Design review of a minibinder against a bacterial FkbM methyltransferase domain protein

The target is a methyltransferase FkbM domain-containing protein from the Bacteria candidate phyla.

Target sequence: MHARLWKQLFRKSFSQSWEDTIIDKLLANKKNGFYVDIGAYDPHRFSNTKKFYMQGWNGINIEPDVINFEKFVKERKRDINLNIGIGQKPQNIVFYKFIPDTLSTFSENEAKKYKKSGYKLIGAKKVPVKSLDSILSKYRKNKNIDFMSIDTEGYDLEVLKSNNWQKFRPKVVCIETYSHNKKEGKRKRNSEVMNFLENNGYKLYAHTGPNSIFVNKGYE

Starting binder sequence: GEKVLDKITIAVVAALLEEIVDYLEGIKEEGRPFSLDDINIVLRKLNVIESVIEHNPKDPDEVQ

Predicted structure:
Amino acid sequence: MHARLWKQLFRKSFSQSWEDTIIDKLLANKKNGFYVDIGAYDPHRFSNTKKFYMQGWNGINIEPDVINFEKFVKERKRDINLNIGIGQKPQNIVFYKFIPDTLSTFSENEAKKYKKSGYKLIGAKKVPVKSLDSILSKYRKNKNIDFMSIDTEGYDLEVLKSNNWQKFRPKVVCIETYSHNKKEGKRKRNSEVMNFLENNGYKLYAHTGPNSIFVNKGYE
Amino acid sequence: GEKVLDKITIAVVAALLEEIVDYLEGIKEEGRPFSLDDINIVLRKLNVIESVIEHNPKDPDEVQ
Repeated sequence: MHARLWKQLFRKSFSQSWEDTIIDKLLANKKNGFYVDIGAYDPHRFSNTKKFYMQGWNGINIEPDVINFEKFVKERKRDINLNIGIGQKPQNIVFYKFIPDTLSTFSENEAKKYKKSGYKLIGAKKVPVKSLDSILSKYRKNKNIDFMSIDTEGYDLEVLKSNNWQKFRPKVVCIETYSHNKKEGKRKRNSEVMNFLENNGYKLYAHTGPNSIFVNKGYE
Repeated sequence: GEKVLDKITIAVVAALLEEIVDYLEGIKEEGRPFSLDDINIVLRKLNVIESVIEHNPKDPDEVQ
């Protein structure tokens, strides 16, 4: 117990699977950079951005769950925190909240699967949805985007399609690539997500588990 | 064949190895036995290192 508290105070990585360690090295230990976190979830636990925030970075955190969003308002005062969803068209879409909240999703299909698997649906609420293009046009303020993290529990391709990849090109993209469509007990990578990034000039750097890290090929 | 890594990828691998060492040193400092959960954590970290190495070979012409 004592050693556990000590480790948290001097912790080098806050990501689920050391994504932040890899990204930090890929970006040459840059200080005061700029991130975009779609499906930010929690400012501390399994956070791809906490390491960088502690290093003086700031960024945009996008979280549709109001309870999770309010944690960012409290803990990420330097950041732009938005209680919205990301998708191709401006609209209001039902957000399905589950226990555990890591399963919460905009995907009706995923929500139905979780209910059949015995997970508890505790809420369904319309949330405003905006395109990543519109959000970056408004809030990027001419900053280069050093990295982008995407984890929206089954809505990641919609998020990708909502960006203008000719204009807004993060140096590094960290994105969930495990498919939610299991066959024969194996987890598969989502080929649509992988192909989308590769067709837009990104190269796979590594898989960290459910996540994959891609690097902009036009970058050194 | 033999794989050669560029400087950035070497730094990534070194950082991930350092985190494994720090994790193991933490267990040693605590004086607790090594658990199955600890084994799985270390193996997962090693699998990440393996993925980094697998996907980032340096072009042999660039080694020279």

Nothing here has been tested at the bench, and all structures and effects on binding are computed predictions.

The first variant makes two mutations in the starting binder, D22H in helix 1 and I39L in helix 2. Neither original residue has a consistent contact with the target. The pair is predicted to boost binding and becomes the baseline. H22 now rests against target F10, while L39 stays out of the interface. The binder also settles differently: its A11, I20 and P57 reach target K25, W18 and L204, respectively, while T9, V48 and S51 lose their contacts with target Y205, T208 and H207. An imidazole ring is a more natural neighbor for phenylalanine than a carboxylate is, so H22 is a plausible source of the gain, although the two mutations are not tested separately.

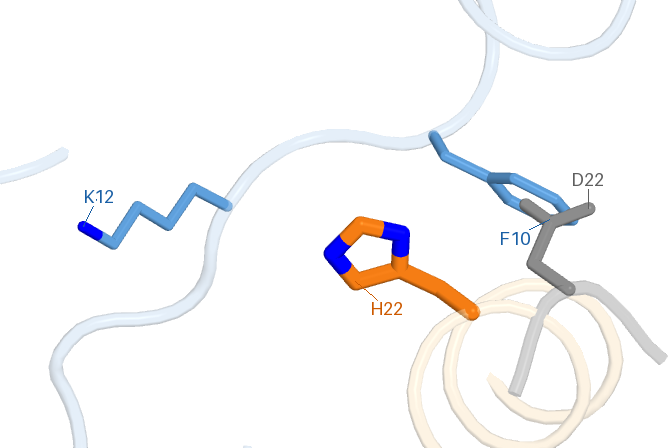
D22H is shown with target F10 and K12, with the old side chain in gray, the new one in orange and target residues in blue. These views use one predicted model apiece and draw its polar contacts as dashes; a bond that most other predictions lack is treated as absent in the text.

The next variant is V12K, in helix 1, where the binder's valine sits against target I22 and Y205. It is strongly disfavored by the calculation, and the baseline stays. The model can no longer place the binder with confidence, so there are no new contacts to interpret. The likely cause is that a long, charged side chain has been put into a compact hydrophobic site, where its amine would be poorly solvated and close to target K25.

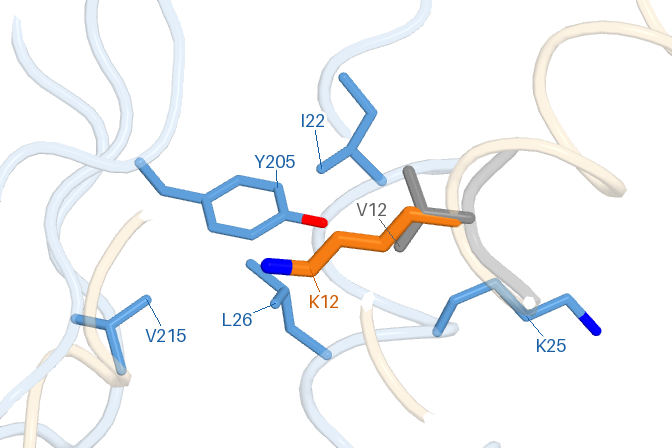
V12K is overlaid on the baseline pose, with target I22, K25, L26 and Y205.

A15Q and E29Q are tried together, both in helix 1. Binder A15 lies against target K25, and E29 has no regular partner. This variant comes out behind in the prediction and is dropped. Q15 reaches target T21 as well as K25, and Q29 remains free. The binder moves, regaining the T9, V48 and S51 contacts of the starting design, but its L16 and I20 leave target W18 and its P57 leaves L204. Position 15 may have too little room for glutamine, so that the helix adjusts at the cost of hydrophobic contact, though a contribution from E29Q cannot be excluded.

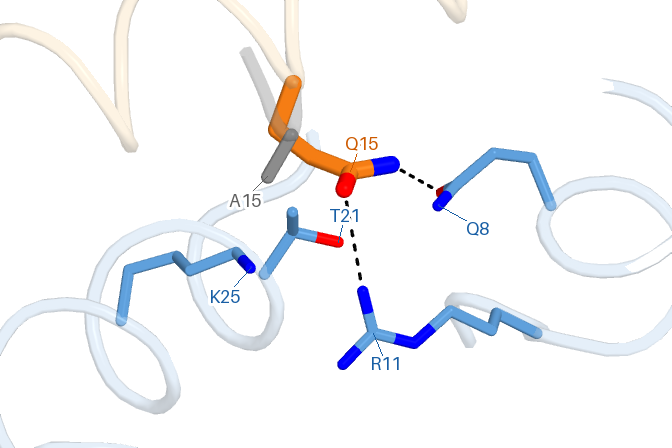
A15Q is shown with target Q8, R11, T21 and K25.

Another variant combines V12T with L16E, one helical turn apart. In the baseline, binder V12 touches target I22 and Y205, and L16 touches target W18 and I22. The prediction puts this pair far behind, and it is not kept. No reliable bound arrangement emerges. Threonine keeps the shape of valine but swaps a methyl for a hydroxyl, and glutamate brings a charge to a nonpolar surface. Both would be costly to bury around target I22, and the result does not say how the loss divides between them.

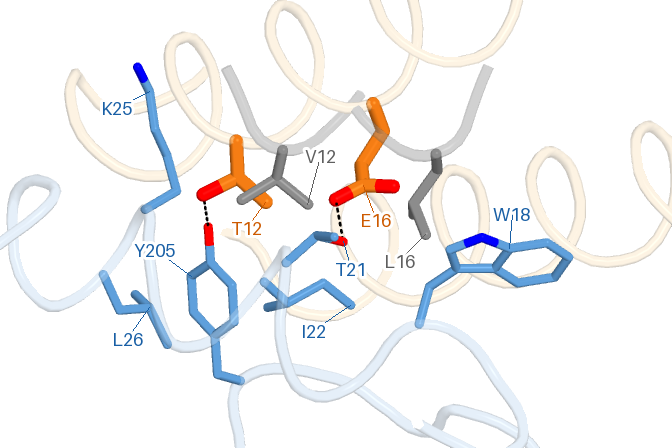
V12T and L16E are shown with target W18, T21, I22, K25 and Y205.

A15K is then paired with E18L, again in helix 1. Binder A15 contacts target K25, while E18 has no lasting contact in this baseline. These mutations are predicted to diminish binding, so the baseline is unchanged. K15 lies along target T21 and K25, and L18 finds no partner. The binder shifts and recovers some contacts around target Y205 and T208, but its A11 leaves K25, and its L16 and E19 leave W18. The resemblance to the A15Q variant suggests that a long side chain at position 15 disturbs the fit against W18. Lysine also places a positive charge beside target K25, and the effect of E18L is not resolved.

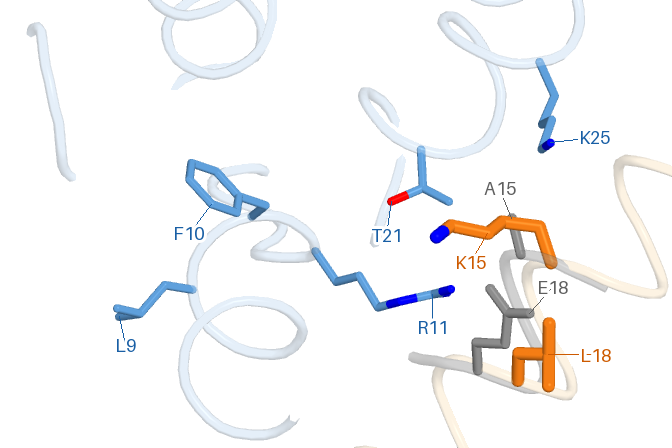
A15K and E18L are shown with target F10, R11, T21 and K25.

The following variant introduces two aromatic residues into helix 1, L16F and V21W. Binder L16 sits against target W18 and I22, whereas V21 is clear of the target. The calculation disfavors the combination by a wide margin, and it is set aside. F16 touches the same residues as the leucine, and W21 makes no stable contact. The binder is repositioned, with T9, V48 and S51 engaging again, but A11 loses target K25 and E19 loses both its hydrogen bond and its packing with target T21. A rigid phenyl ring may fit this site less well than leucine, although the tryptophan could also affect the binder's own structure.

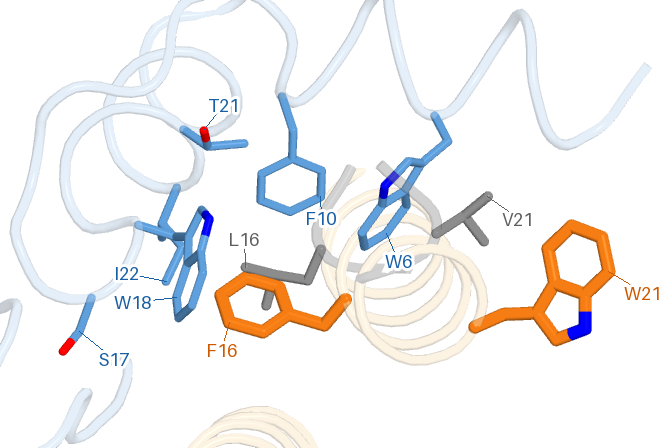
L16F and V21W are shown with target W6, F10, W18, T21 and I22.

P60K changes the binder's C-terminal loop, where the proline lies against target H207 and T208. This mutation comes out ahead in the prediction and joins D22H and I39L in the baseline. K60 itself has no persistent contact with the target. Instead the binder reseats: T9 regains its hydrogen bond to target Y205, L16 reaches T21 and E29 reaches R4, while A11, E19 and H22 give up packing with K25, T21 and F10, respectively. The benefit therefore appears indirect. Removing the proline may free the tail and let the helices settle more favorably, but the contacts alone do not establish that.

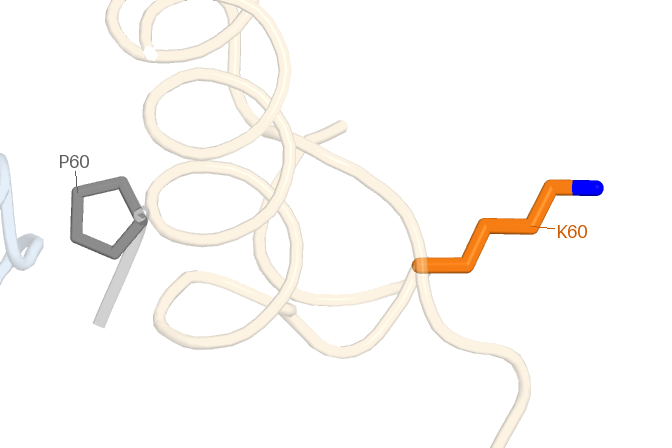
P60K is shown with the earlier binder overlaid on the new pose, and no target residue is near enough to be drawn.

H55E sits at the end of helix 2, where the binder's histidine touches target L204. Predicted binding is essentially unchanged, and H55 is retained. E55 keeps the L204 contact and also touches target Y205. The site is probably exposed enough for the glutamate's methylene groups to lie against the target while its charge stays in water.

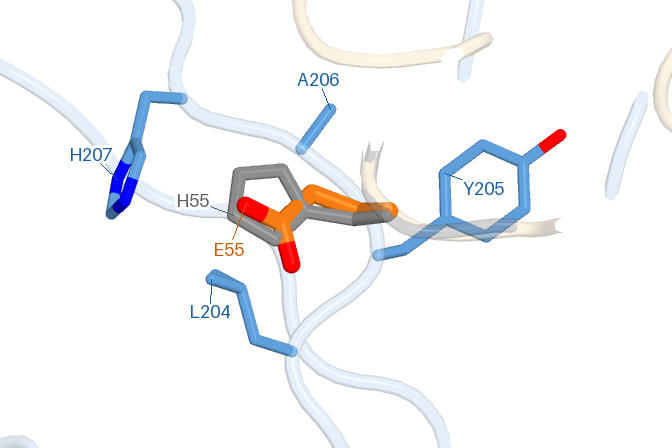
H55E is shown with target L204, Y205, A206 and H207.

E30L alters the far end of helix 1, where the binder's glutamate only grazes target R4. The variant is disfavored by the calculation and is not carried forward. L30 makes contact with target A3, and binder E29 loses its contact with R4. Alanine offers a leucine little surface to bury, which may not make up for removing a negative charge near the target's basic N-terminal helix.

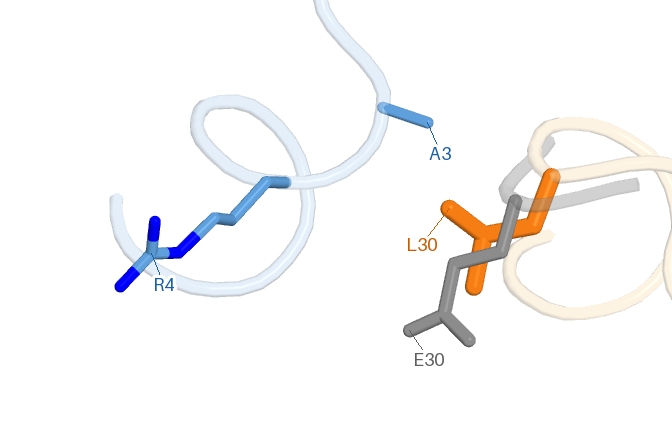
E30L is shown with target A3 and R4.

I20L is a conservative mutation in helix 1, at a binder residue that touches target W18. It comes out about level with the baseline, which keeps its isoleucine. L20 no longer reaches W18, and binder E29 again loses R4. Neither contact seems to contribute much. The loss of the E29 contact is therefore also an unlikely explanation for the E30L result.

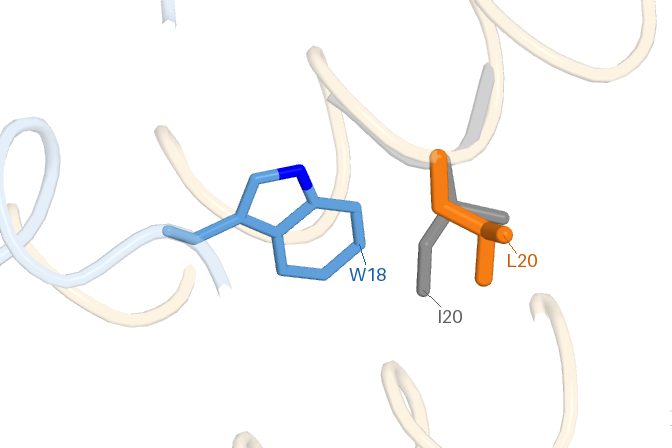
I20L is shown with target W18.

E29A shortens a helix 1 residue that lies against target R4 and forms a salt bridge with target K7. The calculation neither favors nor disfavors it, and E29 stays. A29 has no contact with the target, and binder L16 and I20 also drift from target W18. An exposed salt bridge often contributes little because water competes for both charges, and alanine's preference for helices may offset a small loss. The result also cautions against blaming the position 15 outcomes solely on lost contact with W18.

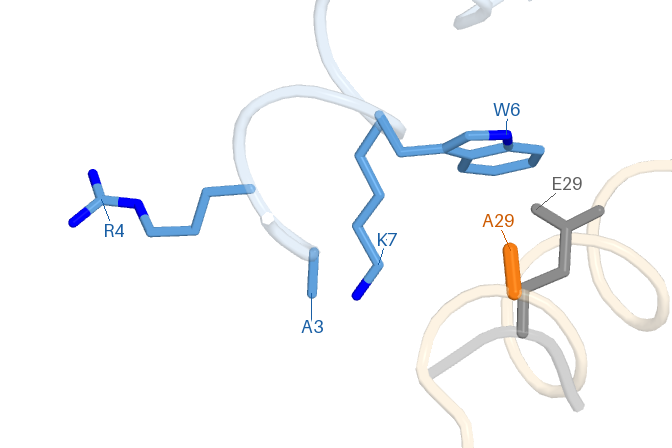
E29A is shown with target A3, R4, W6 and K7.

E19R and E29N are combined in helix 1. Binder E19 touches target K12 and W18 and hydrogen bonds to T21, while E29 engages target R4 and K7. Predicted binding hardly moves, and the baseline stands. R19 donates a hydrogen bond to the backbone of target R11 and lies along S13, W18 and T21, whereas N29 has no partner. Position 19 seems to accept either charge, perhaps because both side chains are long enough to lie against W18 while finding a polar partner.

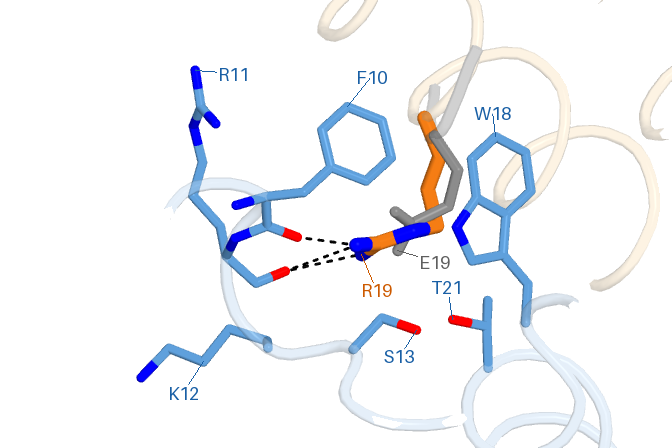
E19R is shown with target R11, K12, S13, W18 and T21.

K45I in helix 2 is tried with D61S in the C-terminal loop. Binder K45 lies against target W18, and D61 has no regular contact. The pair is predicted to boost binding substantially and becomes the new baseline. I45 keeps the W18 contact, and S61 remains free. Binder H22 now touches target W6 and F10 and hydrogen bonds to the F10 backbone, while I20 and E29 lose W18 and R4. Isoleucine plausibly covers the tryptophan ring without the cost of partly burying a charge. That makes K45I the easier mutation to rationalize, but the gain belongs to the pair.

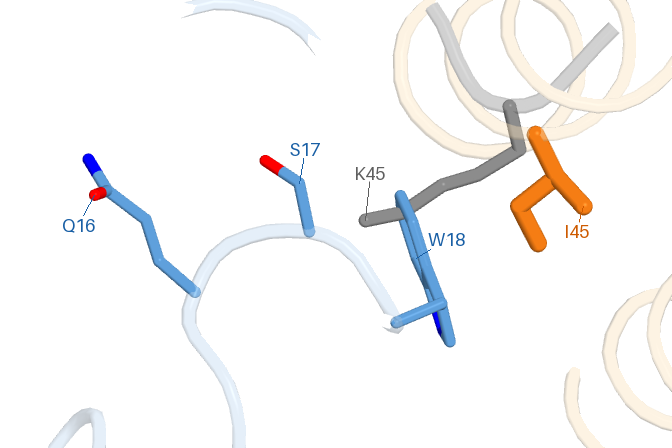
K45I is shown with target Q16, S17 and W18.

L16I and H22Y both alter contacts on helix 1. Binder L16 now touches target T21 and I22, and H22 lies against target W6, F10 and K12, with its hydrogen bond to the F10 backbone. The variant falls behind in the prediction and is not adopted. I16 retains only I22. Y22 keeps W6 and hydrogen bonds to the backbone of target K7, but loses F10 and K12, and binder E19 loses its hydrogen bond to T21. Isoleucine branches closer to the backbone than leucine, and tyrosine holds its polar group farther out than histidine, so either could spoil a close fit.

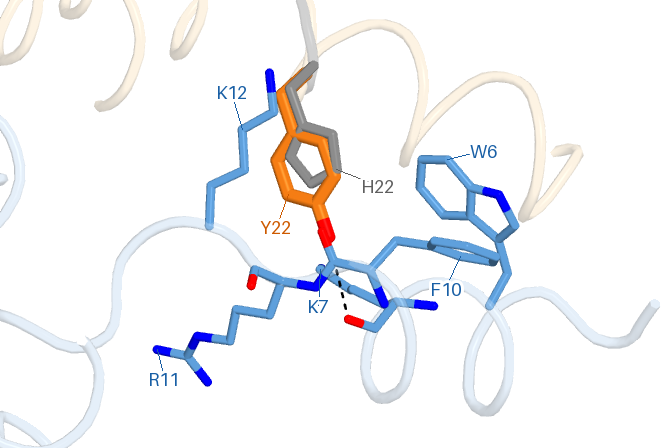
H22Y is shown with target W6, K7, F10 and K12.

V12F in helix 1 is combined with I45M in helix 2. Binder V12 sits among target I22, K25 and Y205, and I45 contacts target W18. These mutations are predicted to diminish binding sharply, and the baseline holds. Both new side chains keep the same neighbors, and binder S51 gains a contact with target A206. However, binder I8 loses target L26, and T9 loses its hydrogen bond and packing with Y205. The bulkier F12 probably lifts the start of helix 1 away from the target, though the more flexible M45 may share the responsibility.

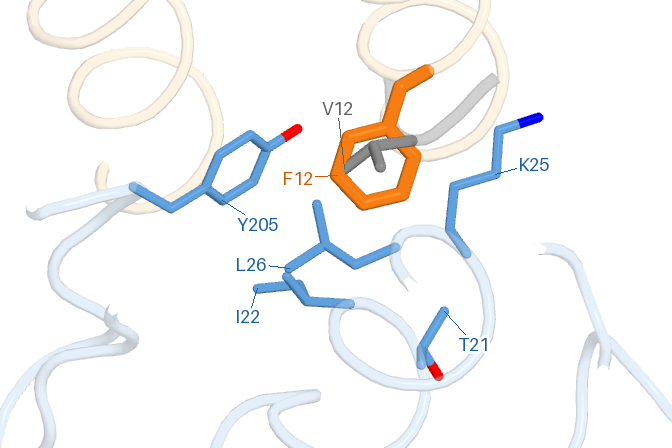
V12F is shown with target T21, I22, K25, L26 and Y205.

The best design overall carries D22H, I39L, K45I, P60K and D61S. It comes out far ahead of the starting binder in the prediction, and its interface is modelled with confidence.

Final binder sequence: GEKVLDKITIAVVAALLEEIVHYLEGIKEEGRPFSLDDLNIVLRILNVIESVIEHNPKDKSEVQ

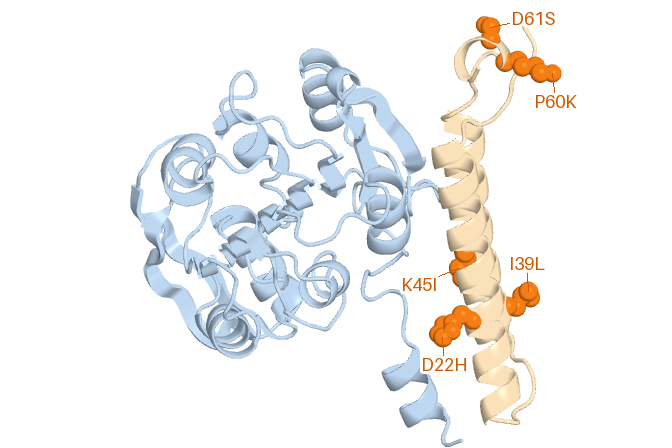
The final complex is shown with the target in pale blue, the binder in pale orange and the side chains that differ from the start as orange spheres.

For this target, the predictions favor a closely fitted hydrophobic center on binder helix 1: valine at 12 against target I22, K25 and Y205, a small alanine at 15 against K25, and leucine at 16 against T21 and I22. Every variant that changes one of these comes out behind, although only V12K is tested alone. Charge or aromatic bulk at 12 and 16 and long side chains at 15 are the main things to avoid. On either side of this center, the favored design has I8 against target L26, T9 hydrogen bonded to Y205, and a histidine at 22 that combines ring contact at W6 and F10 with a backbone hydrogen bond.

On helix 2, the favored design covers target W18 with binder I41, R44 and an aliphatic I45, then follows target L204 through T208 with V48, S51, V52, H55 and the adjoining N56. Of these, only 45 and 55 have been varied. The calculation prefers lysine to proline at binder position 60 and glutamate to leucine at 30, and it tolerates the substitutions tried at 19, 20, 29 and 55. Added contacts at the rim do not reliably improve predicted binding, so the priority is to preserve the fit around target W18, I22 and Y205.